# A minibinder on the helical face of inverted formin-2

The surface covered by this binder is a largely helical patch of inverted formin-2 from Spirurina, where leucines and isoleucines lie among polar and charged side chains. The target sequence may represent just one domain of the protein.

Target: MEEIDDQLVTEILRCPEKLFPRFLFGADTLKTVELLNRLISLSNGYDTVIDCLSCWQDIIGANYCLEPVAAELHQSENTELLCECLRLINHLLLYSPNAVSKIRVQHELKGISDNCQ

The starting design was a 74-residue minibinder that laid its first two helices against this patch.

Starting binder: DDDEEREAIEYFIFVAIILLKLNPNSSTKTIERKFEAVYRVLKERLSPEEAVKVFVKFLDFFDDFRFLRRRRRA

Here is the predicted structure of the unmutated complex.
Amino acid sequence: MEEIDDQLVTEILRCPEKLFPRFLFGADTLKTVELLNRLISLSNGYDTVIDCLSCWQDIIGANYCLEPVAAELHQSENTELLCECLRLINHLLLYSPNAVSKIRVQHELKGISDNCQ
Amino acid sequence: DDDEEREAIEYFIFVAIILLKLNPNSSTKTIERKFEAVYRVLKERLSPEEAVKVFVKFLDFFDDFRFLRRRRRA
Repeated sequence: MEEIDDQLVTEILRCPEKLFPRFLFGADTLKTVELLNRLISLSNGYDTVIDCLSCWQDIIGANYCLEPVAAELHQSENTELLCECLRLINHLLLYSPNAVSKIRVQHELKGISDNCQ
Repeated sequence: DDDEEREAIEYFIFVAIILLKLNPNSSTKTIERKFEAVYRVLKERLSPEEAVKVFVKFLDFFDDFRFLRRRRRA
């Protein structure tokens, strides 16, 4: 998967549980986080991104849905990937649709911080 | 409204500090790469003046967190 276009974005919004895993397996991590950042600003995009992160969590067997992103922030040598990961965290915190969603993201980040070994 | 956005940005900085996991033993290249990434994201959301103010707070945290203070003894 080399390019993120409007058609791909629209299709993932409609069926993230089927199409995001296919994208994830065909793309590098930078493209994956770029897709998530593009999705989050769209109508119903926030919940779609959460679903995608849950799929990603399940695929790698992580304890928190944000662990793949946190791992890149810790270990990546690619400035562009660091930027995309930080951008995603910022978007998740700033554009939460309600207090419950915001608290859930904060709880994920605290859990990752506390359990990071 | 402005207060909520300000609080969210401050929380973002706190979270970035935790997840980037910089320490006194991090290489200069690693420090520069992570600082650059933080500053670039701040510039996307804030005016140039505000981005600099927030970034300086971020740098001050590292200075207070023992990252740079160990050098002032000399």

Nothing was measured: the structures came from modelling, and effects on binding were predicted by scoring those modelled interfaces. Each variant was built on the best design so far, called the reference, and compared with it. Changes always refer to binder residues.

## The patch around L73 and the edges of the site

The first variant carried K34V, in helix 2, and predicted affinity fell sharply. The binder's lysine had hydrogen-bonded to the backbone of target L73 and H74. Valine is short and has no side-chain donor, so it could not have supplied those bonds. The variant could not be placed reliably on the target, which left their loss as a likely but inferred explanation.

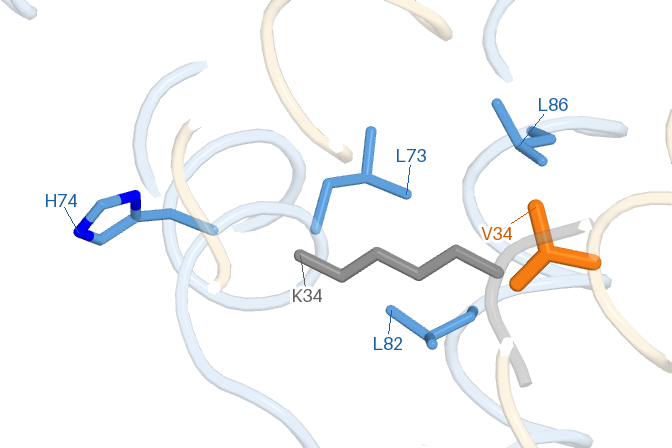
K34V near target L73, H74, L82 and L86, with the old side chain in gray, the new one in orange and target residues in blue. Throughout, dashed lines are the polar contacts of just the one model drawn; only those that persist from model to model count as bonds in the text.

Next came E5F in helix 1 plus E44I in helix 2, and E5F+E44I was expected to be a weaker binder. E5 had only grazed target L94, whereas E44 had lain against target R87 and formed a salt bridge with it. Isoleucine cannot pair with a positive charge. That may have mattered, but no dependable pose emerged, and the two changes could not be separated.

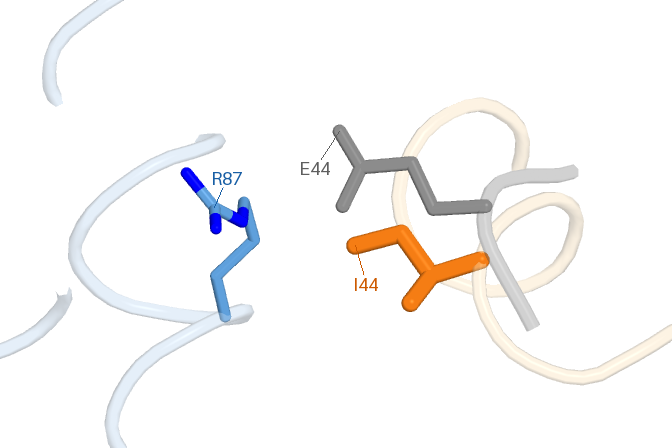
E44I beside target R87.

L20N, in helix 1, brought a large predicted loss. The leucine had rested on target L73, one nonpolar side chain against another, and the variant's position on the target was uncertain. Asparagine plausibly made a poor partner for that leucine, and it also favors a helix less strongly.

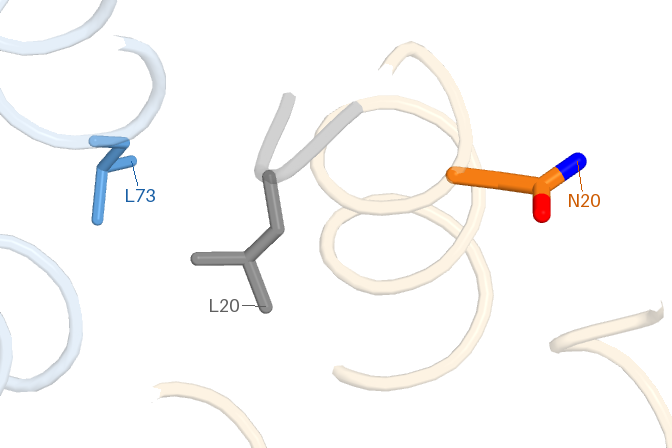
L20N near target L73, with the variant laid onto the earlier design's pose.

With R33W, in helix 2, predicted affinity fell. The arginine had donated a hydrogen bond to the backbone of target S76 while lying along E77, T79 and L82. Tryptophan kept only the contact with E77. A flexible, positively charged side chain apparently suited this polar edge better than a rigid ring.

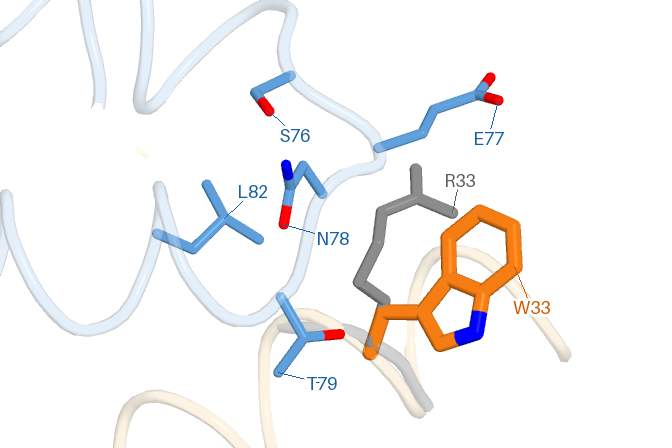
R33W with target S76, E77, N78, T79 and L82.

## The contacts with L82, L93 and L109

Y11R+A37L, one change in each contacting helix, was far inferior by the score. The binder's Y11 had covered target L93 and Q106, and its A37 had sat against L82 and C83. The variant found no convincing pose. Arginine may have put a charge too near L93, or leucine may have crowded a space that fitted alanine, but either reason remained a guess. The starting design was still the reference.

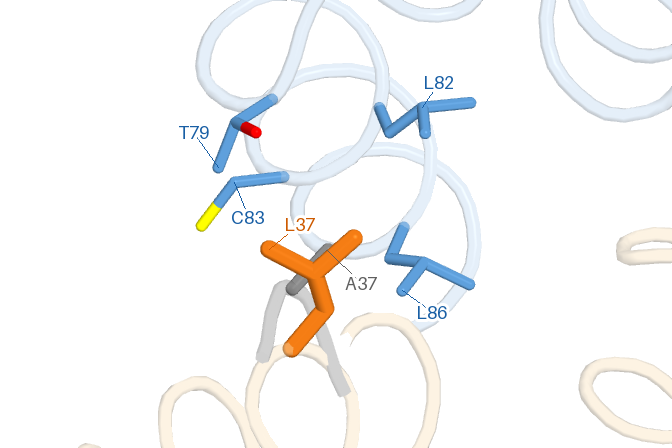
A37L among target T79, L82, C83 and L86.

Y11N+V15I changed two residues a turn apart in helix 1, and predicted affinity rose. Asparagine kept the tyrosine's contact with target L93 but gave up Q106. At position 15, valine had met target I89 and L109, while the slightly larger isoleucine met I89, N90 and L93. The binder's A8 also lost its contact with L94.

Shrinking one side chain while enlarging its neighbor may have let the helix settle more snugly, although neither change was tested alone. Both were carried forward in the new reference.

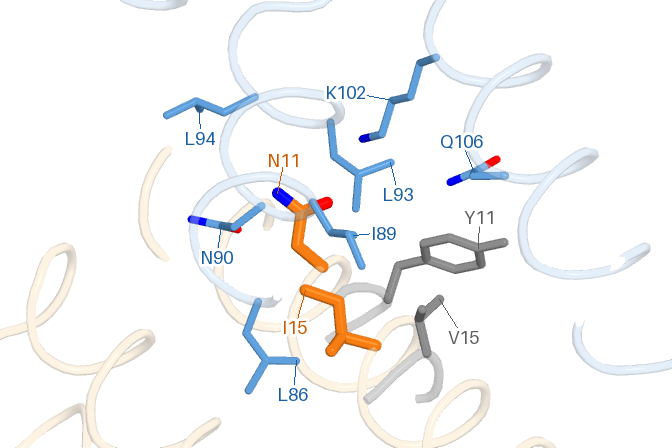
Y11N+V15I with target L86, I89, N90, L93, L94, K102 and Q106.

For F14H+L22T, the result was a steep predicted loss. In the reference, the binder's F14 lay across target Q106, L109 and K110. Its L22 nestled among L73, I112 and S113 and made a backbone hydrogen bond to H74. No trustworthy pose was obtained for the variant. Both replacements were smaller and more polar, so the pair probably stripped away useful nonpolar surface from helix 1.

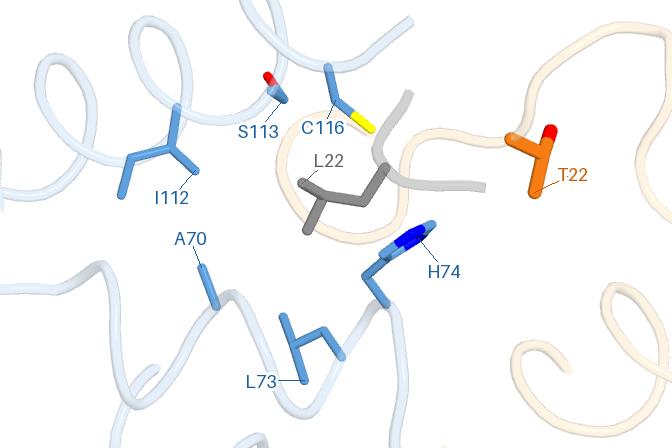
L22T near target A70, L73, H74, I112, S113 and C116, with the variant laid onto the earlier design's pose.

## Helix 2 along C83, L86 and R87

N25S+V41I was inferior by the score. Position 25, in the binder's loop, had no lasting target contact with either side chain. Isoleucine at 41 touched the same target residues as valine, C83, L86 and R87, but the binder's V38 lost its hold on L86. The extra bulk may have lifted that neighbor away, though an effect of the loop change could not be excluded.

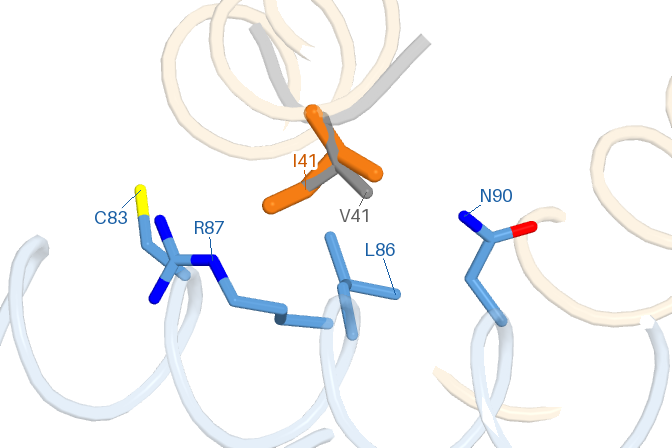
V41I facing target C83, L86, R87 and N90.

V38L, a turn earlier in helix 2, gave a predicted gain. Both valine and leucine lay against target L86, so the partner did not change. Leucine reaches farther and is more comfortable in a helix, and either property could have improved the fit. Because this was a single change, the gain could be assigned to it, and V38L joined the reference.

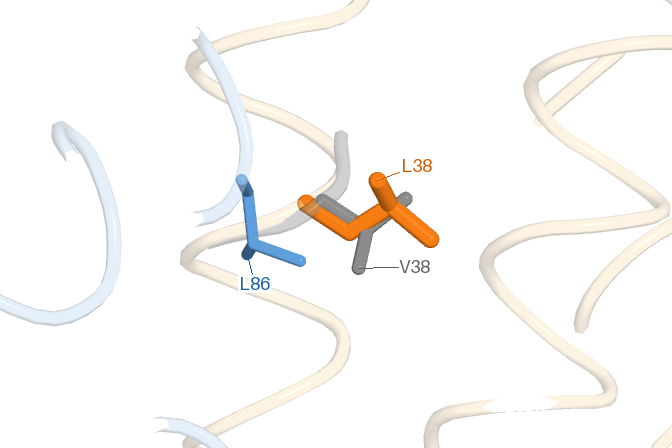
V38L against target L86.

Predicted affinity dropped with F12Y+R40V. Position 12, in helix 1, no longer had a persistent target contact in the reference, and tyrosine added none. R40 had only brushed target T79, E80 and C83, while valine settled onto C83. Elsewhere, the binder's L22 exchanged target C116 for A70, and its R45 gained a hydrogen bond to H91. These contacts did not readily explain the decline, although removing a positive charge near target E80 may have contributed.

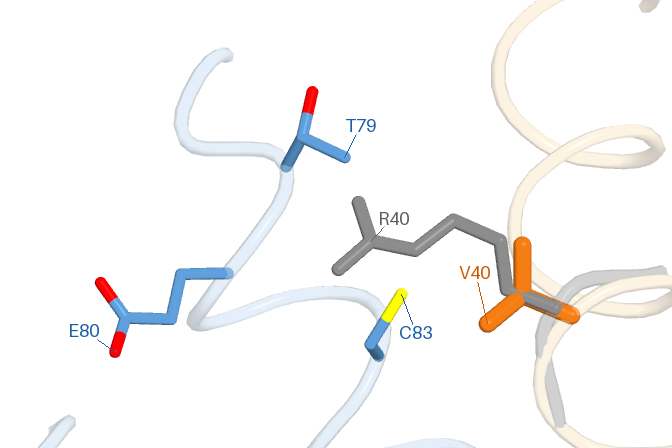
R40V near target T79, E80 and C83.

## The seating of helix 1 and the scaffold behind it

I15R+E44F was expected to be a much weaker binder. The isoleucine had been lodged against target I89, N90 and L93, but arginine met L109 instead. Phenylalanine at 44 lost the salt bridge to target R87 and found no stable partner.

The whole binder shifted. Its E7 and N11 let go of target K102, and N11 also left L93, while F12, L20 and R33 picked up L86, L73 and E77, respectively. A charge in a mostly nonpolar spot and a missing ion pair were both plausible causes. As with E5F+E44I, removing E44 accompanied a predicted loss without being isolated.

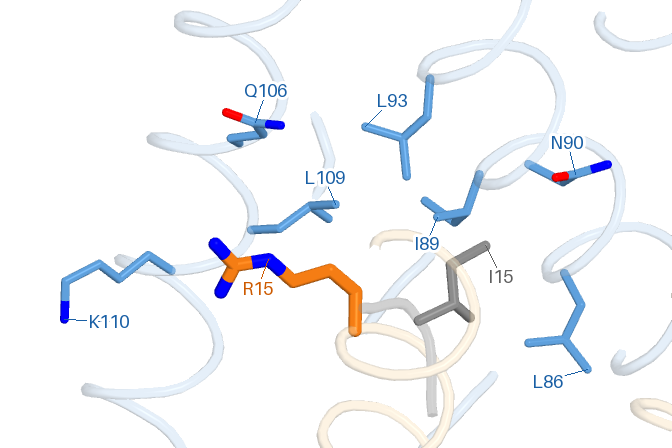
I15R with target L86, I89, N90, L93, Q106, L109 and K110.

The variant R69Y, in helix 3, showed a predicted loss. Neither arginine nor tyrosine made sustained contact with the target, yet the binder's L22 lost target I112 and C116. Any effect was presumably indirect, and the contacts did not show how it arose.

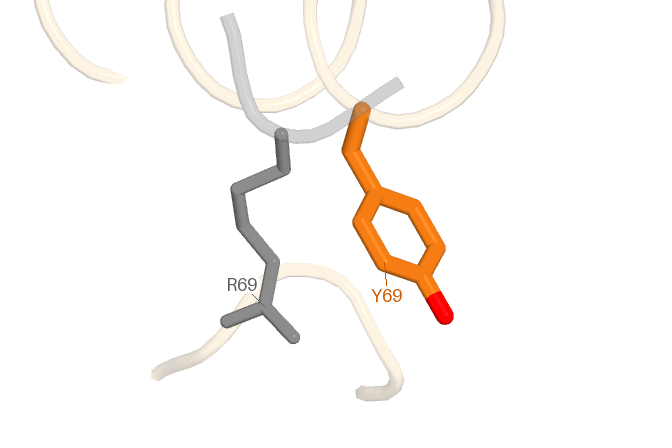
R69Y, with the old binder laid onto the new pose and no target residue close enough to be drawn.

F12I, back in helix 1, lowered predicted affinity. The phenylalanine had no regular partner on the target, and isoleucine only skimmed N90. The binder's E44 even added a contact along target R87. The interface offered no clear explanation, though the aromatic ring may have helped the binder's own packing.

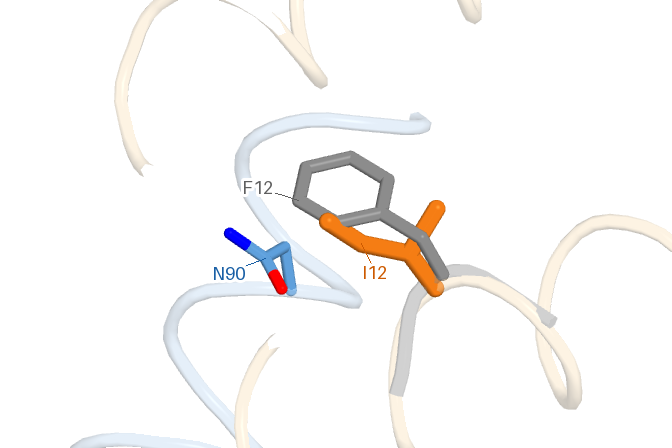
F12I near target N90.

At the same position, F12P was far inferior by the score. Proline did reach target L93, which phenylalanine had not, but the binder's L22 lost I112 and C116, and its K34 lost L82. Proline lacks the backbone hydrogen that a helix needs for its regular bonding. A distorted helix 1 could explain why this predicted loss was larger than with isoleucine.

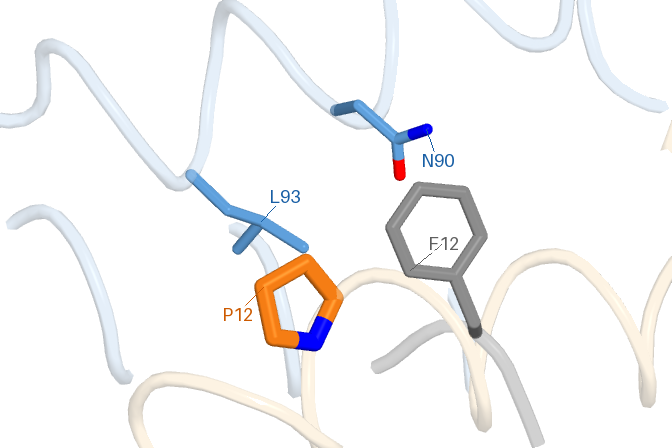
F12P near target N90 and L93, with the old binder laid onto the new pose.

## The contacts with L73, L82 and L94

A37S+R45E, both in helix 2, left predicted affinity essentially unchanged. Serine lay against target L82 just as alanine had. The arginine had rested on target L94 and hydrogen-bonded to Y95, whereas glutamate only glanced off N90, H91 and L94. A small side chain seemed sufficient at 37, and the R45 contacts seemed dispensable, unless the two changes offset each other. Neither was kept.

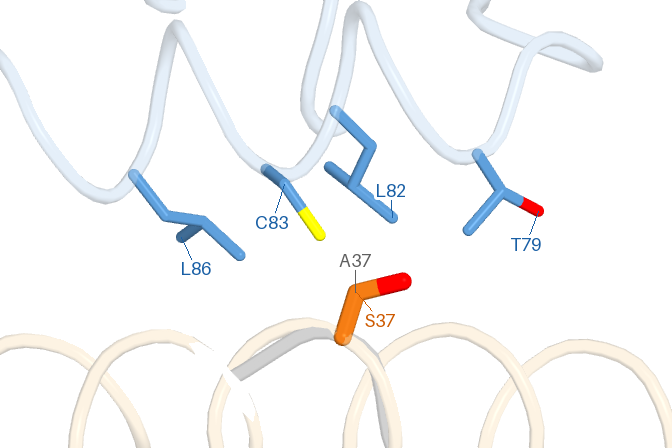
A37S among target T79, L82, C83 and L86.

L19A, in helix 1, was expected to be a weaker binder. Leucine had pressed against target L73, while alanine made only faint contact with A70, L73, H74 and L109. The pose moved: the binder's N11 left L93 and K102 for a hydrogen bond to Q106, E7 lost its salt bridge to K102, and F12 gained L86 and I89. The leucine's bulk probably helped to hold the helix in register.

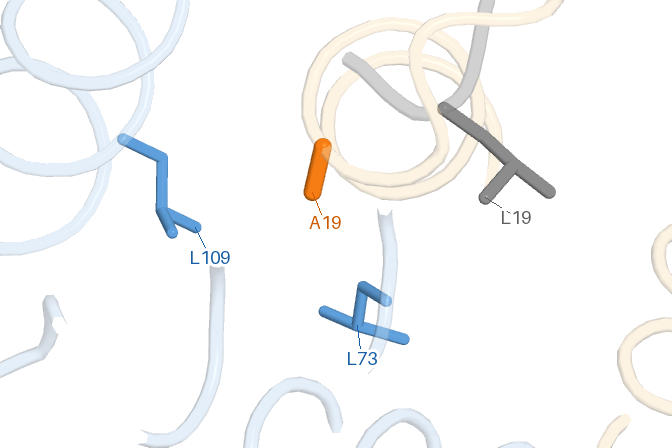
L19A near target L73 and L109.

With E7R+V52R, predicted affinity rose. In helix 1, E7 had formed a salt bridge with target K102, and arginine lay against L94 instead, as its long hydrocarbon stem allows. The binder's N11 switched its hydrogen bond from K102 to N90, and I15 lost contact with N90. Position 52, in helix 3, stayed without a consistent target contact.

The K102 salt bridge was thus expendable in this setting. The rearrangement near L94 may have supplied the gain, but an indirect contribution from V52R remained possible. Both changes were kept.

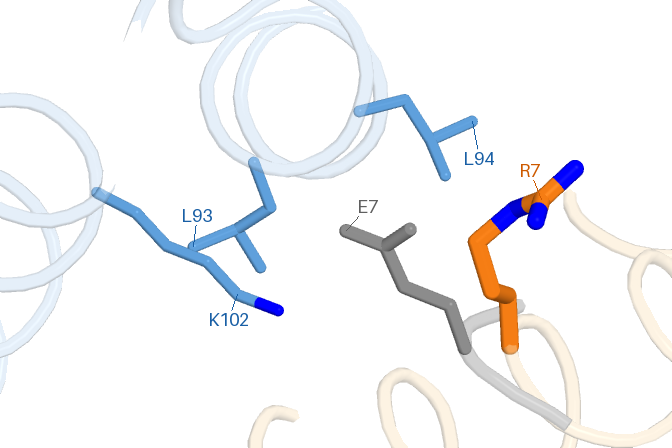
E7R with target L93, L94 and K102.

## The whole interface

That variant was the best design overall, carrying E7R+Y11N+V15I+V38L+V52R. It was expected to be a much stronger binder than the starting design, and its interface was modelled with confidence.

Final binder: DDDEERRAIENFIFIAIILLKLNPNSSTKTIERKFEALYRVLKERLSPEEARKVFVKFLDFFDDFRFLRRRRRA

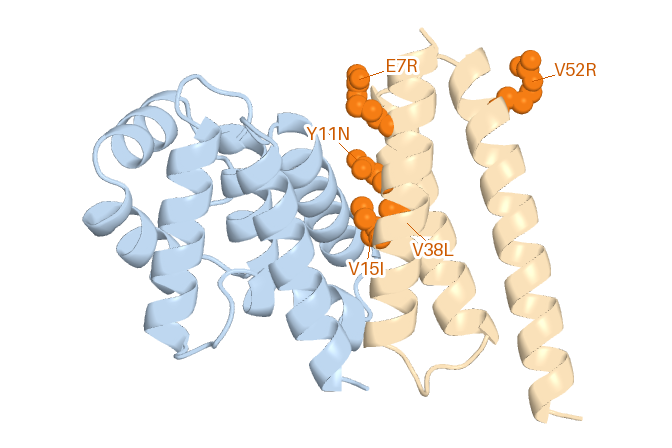
The final complex, with the target in pale blue, the binder in pale orange and side chains that differ from the start as orange spheres.

The predictions favored a nonpolar center built from two helices. On helix 1, the binder's F14 and I18 covered target L109 and K110, I15 met I89 and L93, L19 met L73 and L86, and L22 reached L73, I112, S113 and C116. On helix 2, they favored leucine at 38 against L86, with valine at 41 and a small residue at 37 beside L82. The evidence was most direct for L19 and L38, which were tested through single changes.

Around that center, the predictions favored polar side chains with specific partners. The clearest case was the binder's K34, bonded to the backbone of target L73 and H74. E44 paired with R87, N11 bonded to N90 and R7 lay on L94, although these three were only changed in combination. The binder's K21 also paired with target D114, a contact that went untested.

The predictions argued against shrinking L19, putting asparagine at 20, replacing R33 with tryptophan or placing proline within helix 1. More tentatively, they disfavored a charge at 15, smaller polar residues at 14 and 22, and extra bulk at 37 or 41. They also favored keeping F12 and R69, even though neither held a steady contact with the target in the final design.